# Fitting an antibody to RB3016 from Rhodopirellula baltica

How does an antibody cover greasy side chains without stranding the charges beside them? This site on the UPF0145 protein RB3016 poses that problem: its helices and strands display aromatic and aliphatic groups, while nearby acids, arginines and exposed backbone need either water or polar partners.

Target sequence: MPMTTTSTFETHIIEAYRGPVFGETIYGANVLRDISAVFTDVVGGRAGDYEKVLIRGRNAALAEMSERAKQLGANAVIGIRFDYSTVGRSMLMICSSGTAVIANPRIPDASH

Starting antibody Fv: VH: EVQLVQSGAEVKKPGSSVKVSCKASGGTFSDLDMSWVRQAPGQGLEWMGGILSLIGLANYAQKFQGRVTITADESTSTAYMELSSLRSEDTAVYYCARLHFTDDSKYNYWDSWGQGTLVTVSS VL: NFMLTQPHSVSESPGKTVTISCTRSSGNIGSKYVYWYQQRPGSAPTTVIYRNSNRPSGVPDRFSGSIDSSSNSASLTISGLKTEDEADYYCQSMDKSLKSRVFGGGTKLTVL

Backbone model:
Amino acid sequence: MPMTTTSTFETHIIEAYRGPVFGETIYGANVLRDISAVFTDVVGGRAGDYEKVLIRGRNAALAEMSERAKQLGANAVIGIRFDYSTVGRSMLMICSSGTAVIANPRIPDASH
Amino acid sequence: EVQLVQSGAEVKKPGSSVKVSCKASGGTFSDLDMSWVRQAPGQGLEWMGGILSLIGLANYAQKFQGRVTITADESTSTAYMELSSLRSEDTAVYYCARLHFTDDSKYNYWDSWGQGTLVTVSS
Amino acid sequence: NFMLTQPHSVSESPGKTVTISCTRSSGNIGSKYVYWYQQRPGSAPTTVIYRNSNRPSGVPDRFSGSIDSSSNSASLTISGLKTEDEADYYCQSMDKSLKSRVFGGGTKLTVL
Repeated sequence: MPMTTTSTFETHIIEAYRGPVFGETIYGANVLRDISAVFTDVVGGRAGDYEKVLIRGRNAALAEMSERAKQLGANAVIGIRFDYSTVGRSMLMICSSGTAVIANPRIPDASH
Repeated sequence: EVQLVQSGAEVKKPGSSVKVSCKASGGTFSDLDMSWVRQAPGQGLEWMGGILSLIGLANYAQKFQGRVTITADESTSTAYMELSSLRSEDTAVYYCARLHFTDDSKYNYWDSWGQGTLVTVSS
Repeated sequence: NFMLTQPHSVSESPGKTVTISCTRSSGNIGSKYVYWYQQRPGSAPTTVIYRNSNRPSGVPDRFSGSIDSSSNSASLTISGLKTEDEADYYCQSMDKSLKSRVFGGGTKLTVL
């Protein structure tokens, strides 16, 4: 499913707006503690690298958003944004948001 | 590539607070992942704490827990370190240092340092 | 907790090789990563070795780091000494109990 942070695709026409869609990844206190270990630099530390955890979290949120867009009858998502938040010291939430649309390829203009 | 410019020198009285700023330029979204390190006159280096700015997660050395607050303002590309209940032994040069993550995101190190901010606590 | 002990000063001629030691007083030197910093007079430190033996981009390969478990120490070796290498050098490791980075007392390198 095509996904973009922009409000349009230059190669496509938006034919329908199916509504807002969201995806979430939630990490618990143990992952949040392990991310903070970047400052303690423990040899053989748990949970792996900080940036990889964020990348995996974003990708999981996008995948959930994609499935929800399909349930709305959409074939694309535009205007994608991410928000990161912590709830006390207990969890990290990565939320994606976007607009589910029906976008079809443009017919090339033959005058050029 | 990333340059860190800190606020100017300060003279403080015991019991007061100081807030040092560190403005990043020429960088990307990770530019404000910072540590703060101080150096007393004629002494070695001492780590105070750091912040992962994107998620707002700060971590402090045990010695400074309760006296130090580290924050970041993404809109101004500026990190801050505030130290309260100042004592004469807090007289030092305070440095910000940026956390750089390697391409595989497996390792980090301080790849850019601010010029330092002298804080003098006079009794 | 532990201390990192460095020689107060070392000196060597241009073109020669110098080794700066960093001895851990208790616990295993290999249990945490060791970092090395260079600080020229009046300047901020710079990182020359991270995670025992890795060089940041832009650091010449004549700088090398190593660990010796038998002497419970780390070493910074600078080959092909240049006058620009004259600086203070600090080793650093982690103390889990203090949740802090422990620095050695520093070594003044003079290039004669």

Numbering is sequential along each chain. All structures and changes in binding here come from calculation, not experiment. Each mutant is built on and compared with the incumbent, the best design so far.

## Heavy-chain L99I

Heavy-chain Leu99 in CDR-H3 rests against target Phe39. What happens when its branch moves closer to the backbone?

Predicted binding is stronger, and L99I is carried forward. Ile99 only grazes Phe39, while heavy-chain Ile55 gains contact with target Tyr50, so the benefit may be indirect.

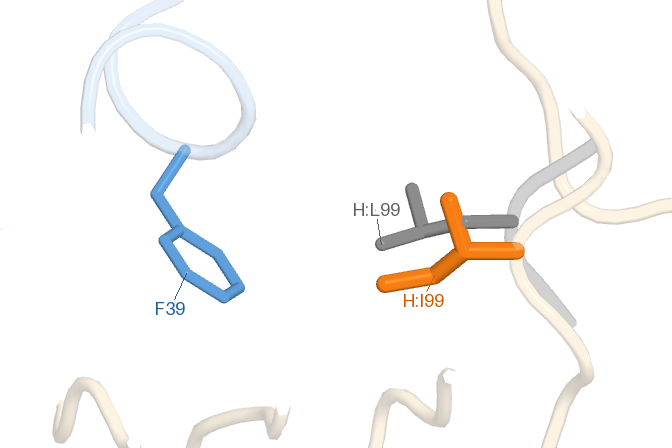
Heavy-chain L99I beside target Phe39, with the old side chain gray, the new one orange and target residues blue. In every panel, a dashed line is a polar contact in that particular model; the text goes by what most predictions agree on, which may be fewer bonds.

## Heavy-chain L52M and L57H

In CDR-H2, heavy-chain Leu52 nestles against target Val38, Phe39 and Tyr50, and heavy-chain Leu57 meets target Ser36. How do methionine and histidine compare?

The calculation strongly disfavors the pair, and the incumbent stays. No reliable pose emerges, and neither mutation can be blamed alone.

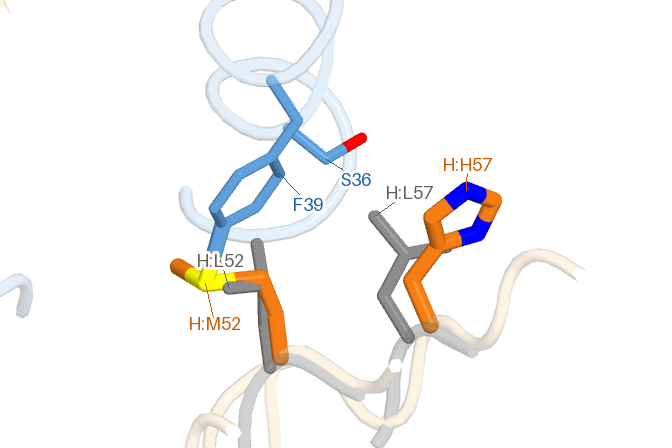
Heavy-chain L52M and L57H near target Ser36 and Phe39, with the old binder superimposed on the new pose.

## Heavy-chain L57I

What if heavy-chain Leu57, lying against target Ser36, alone becomes isoleucine?

Predicted binding is reduced, so leucine remains. The mutant's placement is uncertain, but since these residues are isomers, shape probably matters here.

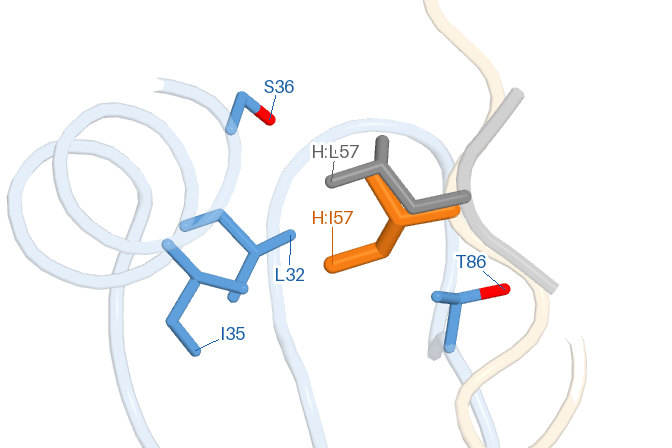
Heavy-chain L57I with target Leu32, Ile35, Ser36 and Thr86.

## Heavy-chain F101I

Heavy-chain Phe101 in CDR-H3 touches target Val38, Tyr50 and Glu51. Can an aliphatic side chain do this job?

The mutation is predicted to diminish binding sharply and is dropped. Its contacts cannot be assigned confidently; isoleucine plausibly lacks the ring's reach and flat face.

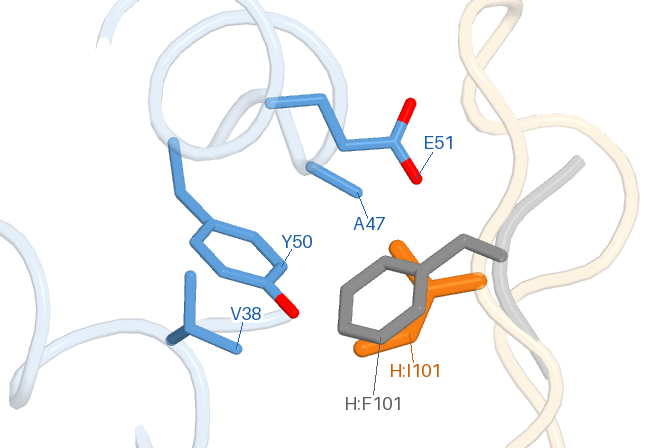
Heavy-chain F101I among target Val38, Ala47, Tyr50 and Glu51.

## Heavy-chain S105K and light-chain K99D

Heavy-chain Ser105 in CDR-H3 hydrogen-bonds to target Glu51 and, backbone to backbone, to Gly48. Light-chain Lys99 in CDR-L3 has no steady partner. What does rearranging charge do?

Predicted binding improves, and both mutations join the incumbent. Lys105 keeps the backbone bond and lies against Glu51, while Asp99 brushes target Thr40. Among other shifts, heavy-chain Asn108 gains a hydrogen bond to target Val38's backbone. Lysine beside glutamate may help, but the two mutations' contributions are not separated.

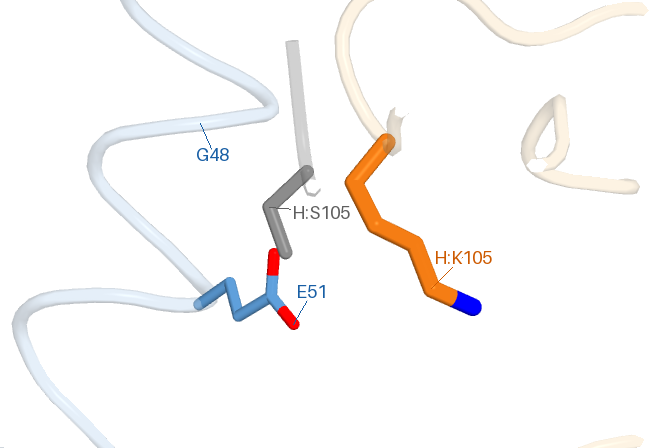
Heavy-chain S105K with target Gly48 and Glu51.

## Heavy-chain F101W and N108Y

Heavy-chain Phe101 now contacts target Val38 and Tyr50, and Asn108, in the same loop, bonds to Val38's backbone. How do larger aromatics fare?

Predicted binding is weaker, and neither is kept. Trp101 adds target Ala47 and Tyr108 preserves the hydrogen bond, but heavy-chain Ile99 and light-chain Arg101 lose their contacts with target Phe39. The extra bulk may displace its neighbors.

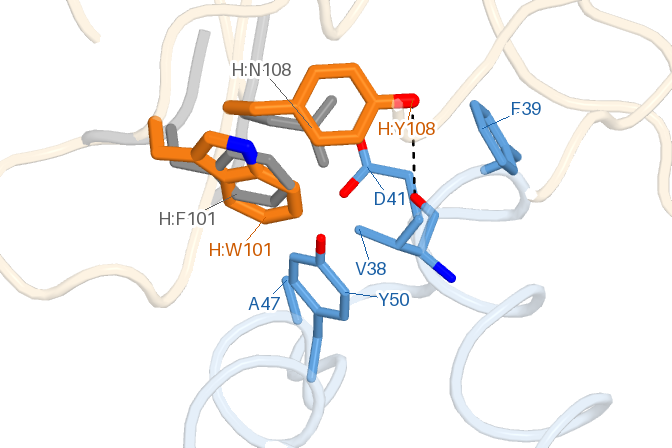
Heavy-chain F101W and N108Y with target Val38, Phe39, Asp41, Ala47 and Tyr50.

## Heavy-chain L54Y

Heavy-chain Leu54 in CDR-H2 leans on Tyr84 in a target strand. Would another tyrosine suit that neighbor?

This mutant is heavily disfavored by the calculation and set aside. Without a dependable pose, crowding by the longer ring is only a guess.

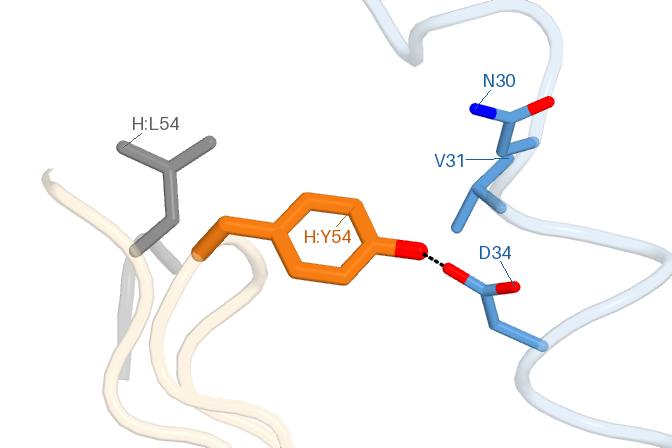
Heavy-chain L54Y with target Asn30, Val31 and Asp34, the old binder overlaid on the new pose.

## Light-chain R101N

Light-chain Arg101 in CDR-L3 hydrogen-bonds to the backbone of target Phe39. Can a shorter, neutral donor substitute?

Predicted binding is far weaker, so arginine stays. The complex is not modelled confidently, but asparagine may fall short of that backbone, and the lost charge could also matter.

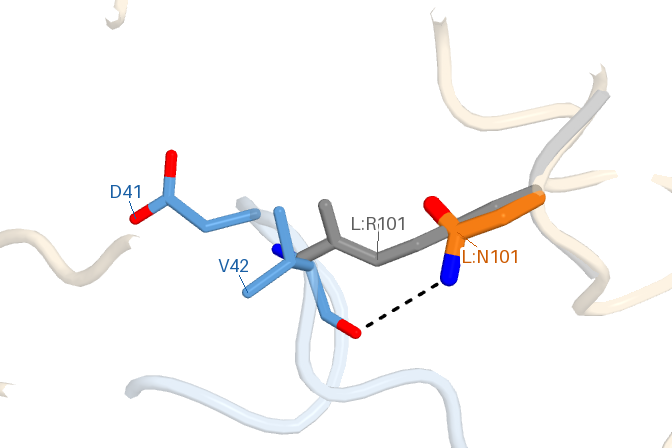
Light-chain R101N with target Asp41 and Val42, the old binder overlaid on the new pose.

## Heavy-chain K105I

Heavy-chain Lys105 lies along target Glu51 and shares a backbone bond with Gly48. What follows from removing its charge?

Predicted binding is essentially unchanged, and the incumbent keeps lysine. Ile105 contacts target Glu51 and Lys52 without the backbone bond. Heavy-chain Phe29 gains packing while heavy-chain Leu54, Leu57 and Ile99 lose some. These shifts may cancel, and a positive charge here appears dispensable.

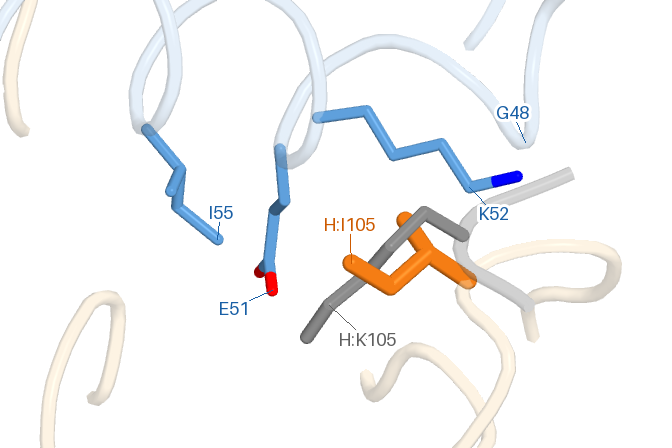
Heavy-chain K105I with target Gly48, Glu51, Lys52 and Ile55, the old binder overlaid on the new pose.

## Light-chain K32L

Light-chain Lys32 in CDR-L1 has no lasting target contact in the incumbent. Does leucine make a difference?

It is predicted to boost binding, giving a new incumbent. Leu32 settles against target Val42, probably sheltering that nonpolar loop residue from water. Light-chain Arg51 also gains a bond to target Gly45's backbone, and heavy-chain Leu54 reaches the target's own Leu54.

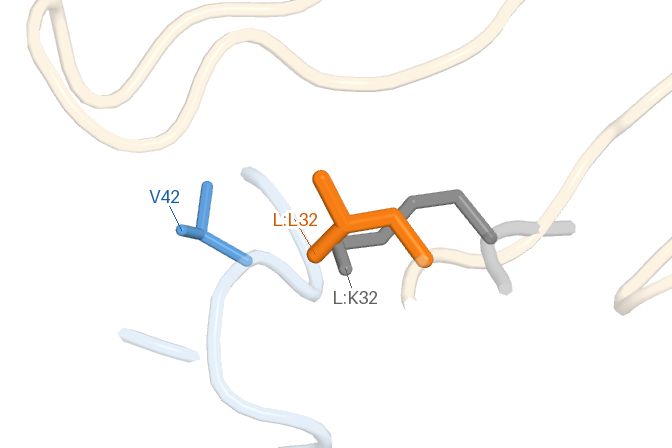
Light-chain K32L beside target Val42.

## Light-chain M94A

Light-chain Met94 in CDR-L3 spans target Thr40, Asp41 and Val42. What if it shrinks to a methyl group?

Predicted binding stays about the same, and methionine is retained. Ala94 touches only Thr40, but new contacts elsewhere, including light-chain Tyr33 against target Val42, may compensate.

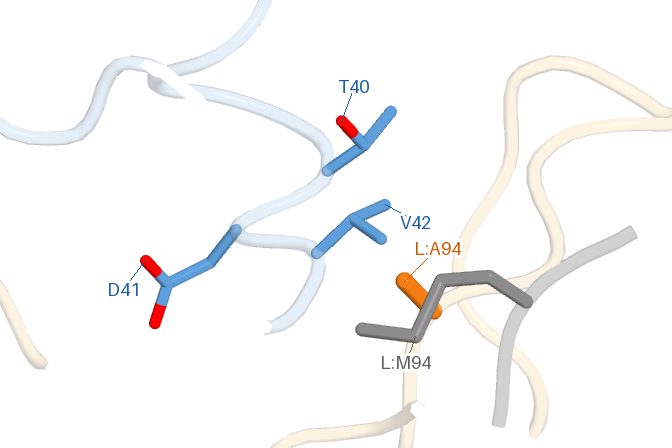
Light-chain M94A with target Thr40, Asp41 and Val42.

## Heavy-chain L54V

Heavy-chain Leu54 now bridges target Leu54 and Tyr84. How does the smaller valine fit?

The calculation disfavors it, leaving the incumbent in place. Valine keeps Tyr84 but loses target Leu54. Together with the tyrosine mutant, this suggests a space suited to leucine's intermediate size.

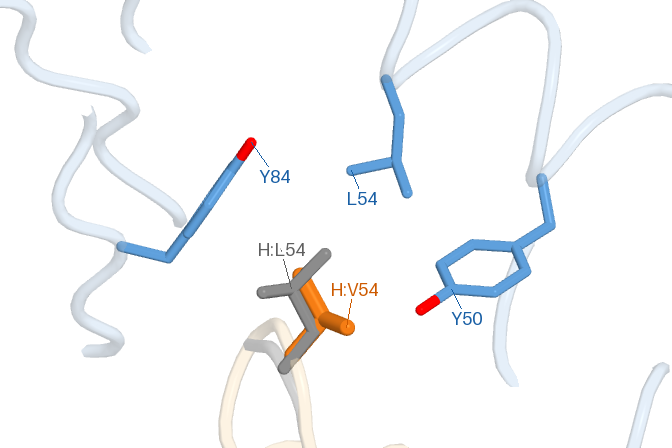
Heavy-chain L54V with target Tyr50, Leu54 and Tyr84.

## Heavy-chain L52W and light-chain M94N

Heavy-chain Leu52 contacts target Val38, Phe39 and Tyr50, while light-chain Met94 covers target Thr40 through Val42. What comes of enlarging one and making the other polar?

Predicted binding is greatly reduced, and both are discarded. No trustworthy pose is available. Since light-chain position 94 tolerates alanine, the bulky tryptophan is a reasonable suspect, though asparagine could contribute.

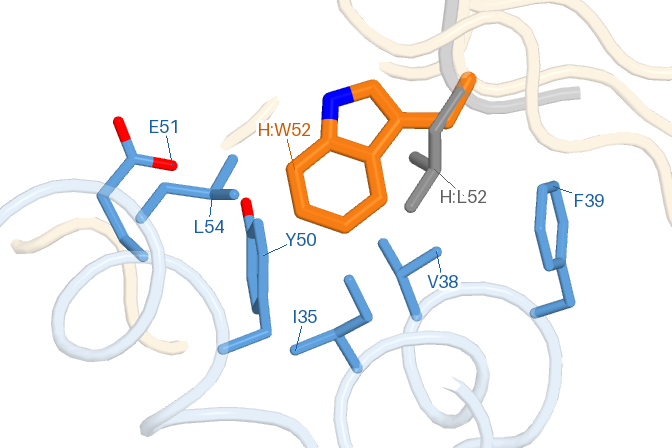
Heavy-chain L52W with target Ile35, Val38, Phe39, Tyr50, Glu51 and Leu54.

## Heavy-chain G56L

Heavy-chain Gly56 in CDR-H2 just skims target Thr86. What does adding a side chain do?

The mutation is predicted to diminish binding, so glycine stays. Leu56 finds no stable partner, and heavy-chain Phe101 loses target Tyr50. Glycine may permit a loop shape that leucine strains.

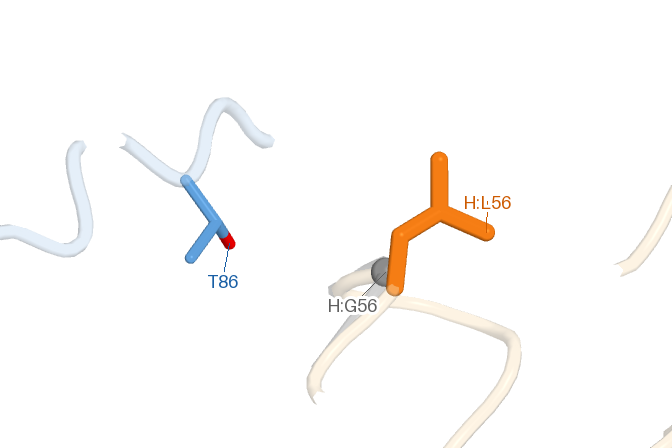
Heavy-chain G56L near target Thr86.

## Heavy-chain I55H and light-chain D99H

Heavy-chain Ile55 in CDR-H2 sits among target Tyr50, Tyr84 and Leu92, its backbone bonded to Thr86. Light-chain Asp99 now hydrogen-bonds to target Thr40. Can histidine serve in both places?

Predicted binding is much weaker, and the incumbent stands. The pose is too uncertain to interpret. A polar ring may suit Ile55's greasy surroundings poorly, but either mutation could be responsible.

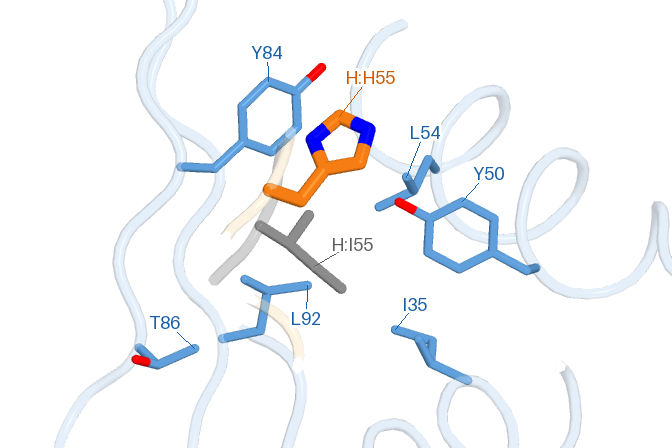
Heavy-chain I55H with target Ile35, Tyr50, Leu54, Tyr84, Thr86 and Leu92.

## Heavy-chain I55V

What if heavy-chain Ile55, against target Tyr50, Tyr84 and Leu92, stays nonpolar but loses one carbon?

Valine is disfavored by the calculation and is not adopted. It retains Tyr50, Leu92 and the bond to target Thr86 but misses Tyr84, suggesting that isoleucine's reach matters.

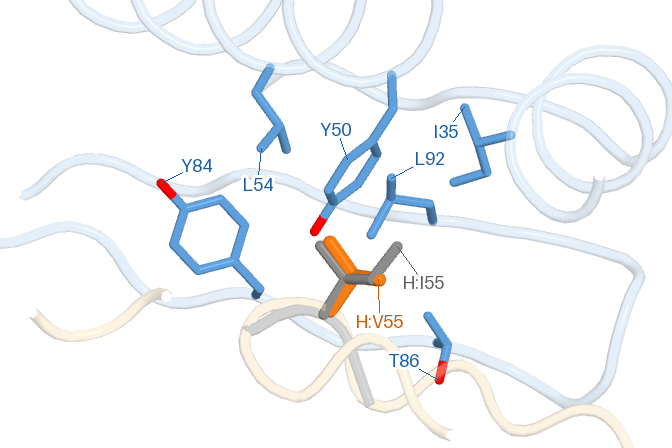
Heavy-chain I55V with target Ile35, Tyr50, Leu54, Tyr84, Thr86 and Leu92.

## What this target wants

The best design carries heavy-chain L99I and S105K with light-chain K32L and K99D. Its predicted binding is far stronger than the starting antibody's, and its interface is modelled with moderate confidence.

Final sequence: VH: EVQLVQSGAEVKKPGSSVKVSCKASGGTFSDLDMSWVRQAPGQGLEWMGGILSLIGLANYAQKFQGRVTITADESTSTAYMELSSLRSEDTAVYYCARIHFTDDKKYNYWDSWGQGTLVTVSS VL: NFMLTQPHSVSESPGKTVTISCTRSSGNIGSLYVYWYQQRPGSAPTTVIYRNSNRPSGVPDRFSGSIDSSSNSASLTISGLKTEDEADYYCQSMDKSLDSRVFGGGTKLTVL

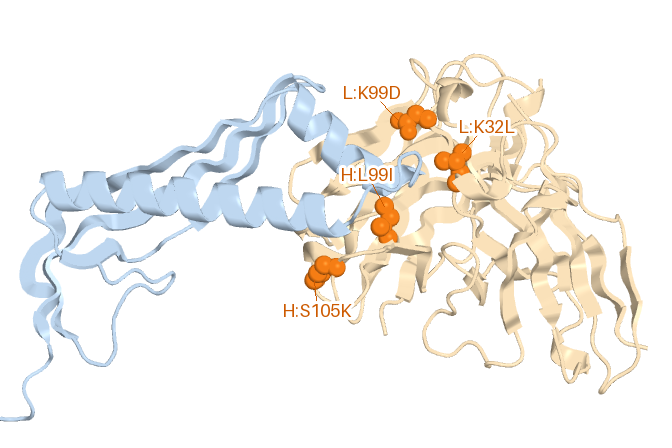
The final complex, with the target pale blue, the binder pale orange and side chains that differ from the start as orange spheres.

The predictions favor a closely fitted nonpolar core. Heavy-chain Leu52 and Phe101 cover target Val38 and Tyr50, heavy-chain Leu54 and Ile55 reach target Tyr84, and heavy-chain Leu57 and Ile99 meet target Phe39.

Around the adjoining target loop, they favor light-chain leucine at 32 against target Val42 and the long donor of light-chain Arg101 at target Phe39's backbone. In the model, light-chain Tyr35 and Arg51 supply polar partners for target Asp41, and light-chain Asp99 does so for target Thr40.

Heavy-chain position 105 tolerates isoleucine, and light-chain position 94 tolerates alanine. In the core, the predictions argue against shortening heavy-chain Leu54 or Ile55, replacing heavy-chain Phe101 or Gly56 with an aliphatic residue, and introducing larger aromatics. With less certainty, they also disfavor histidine there.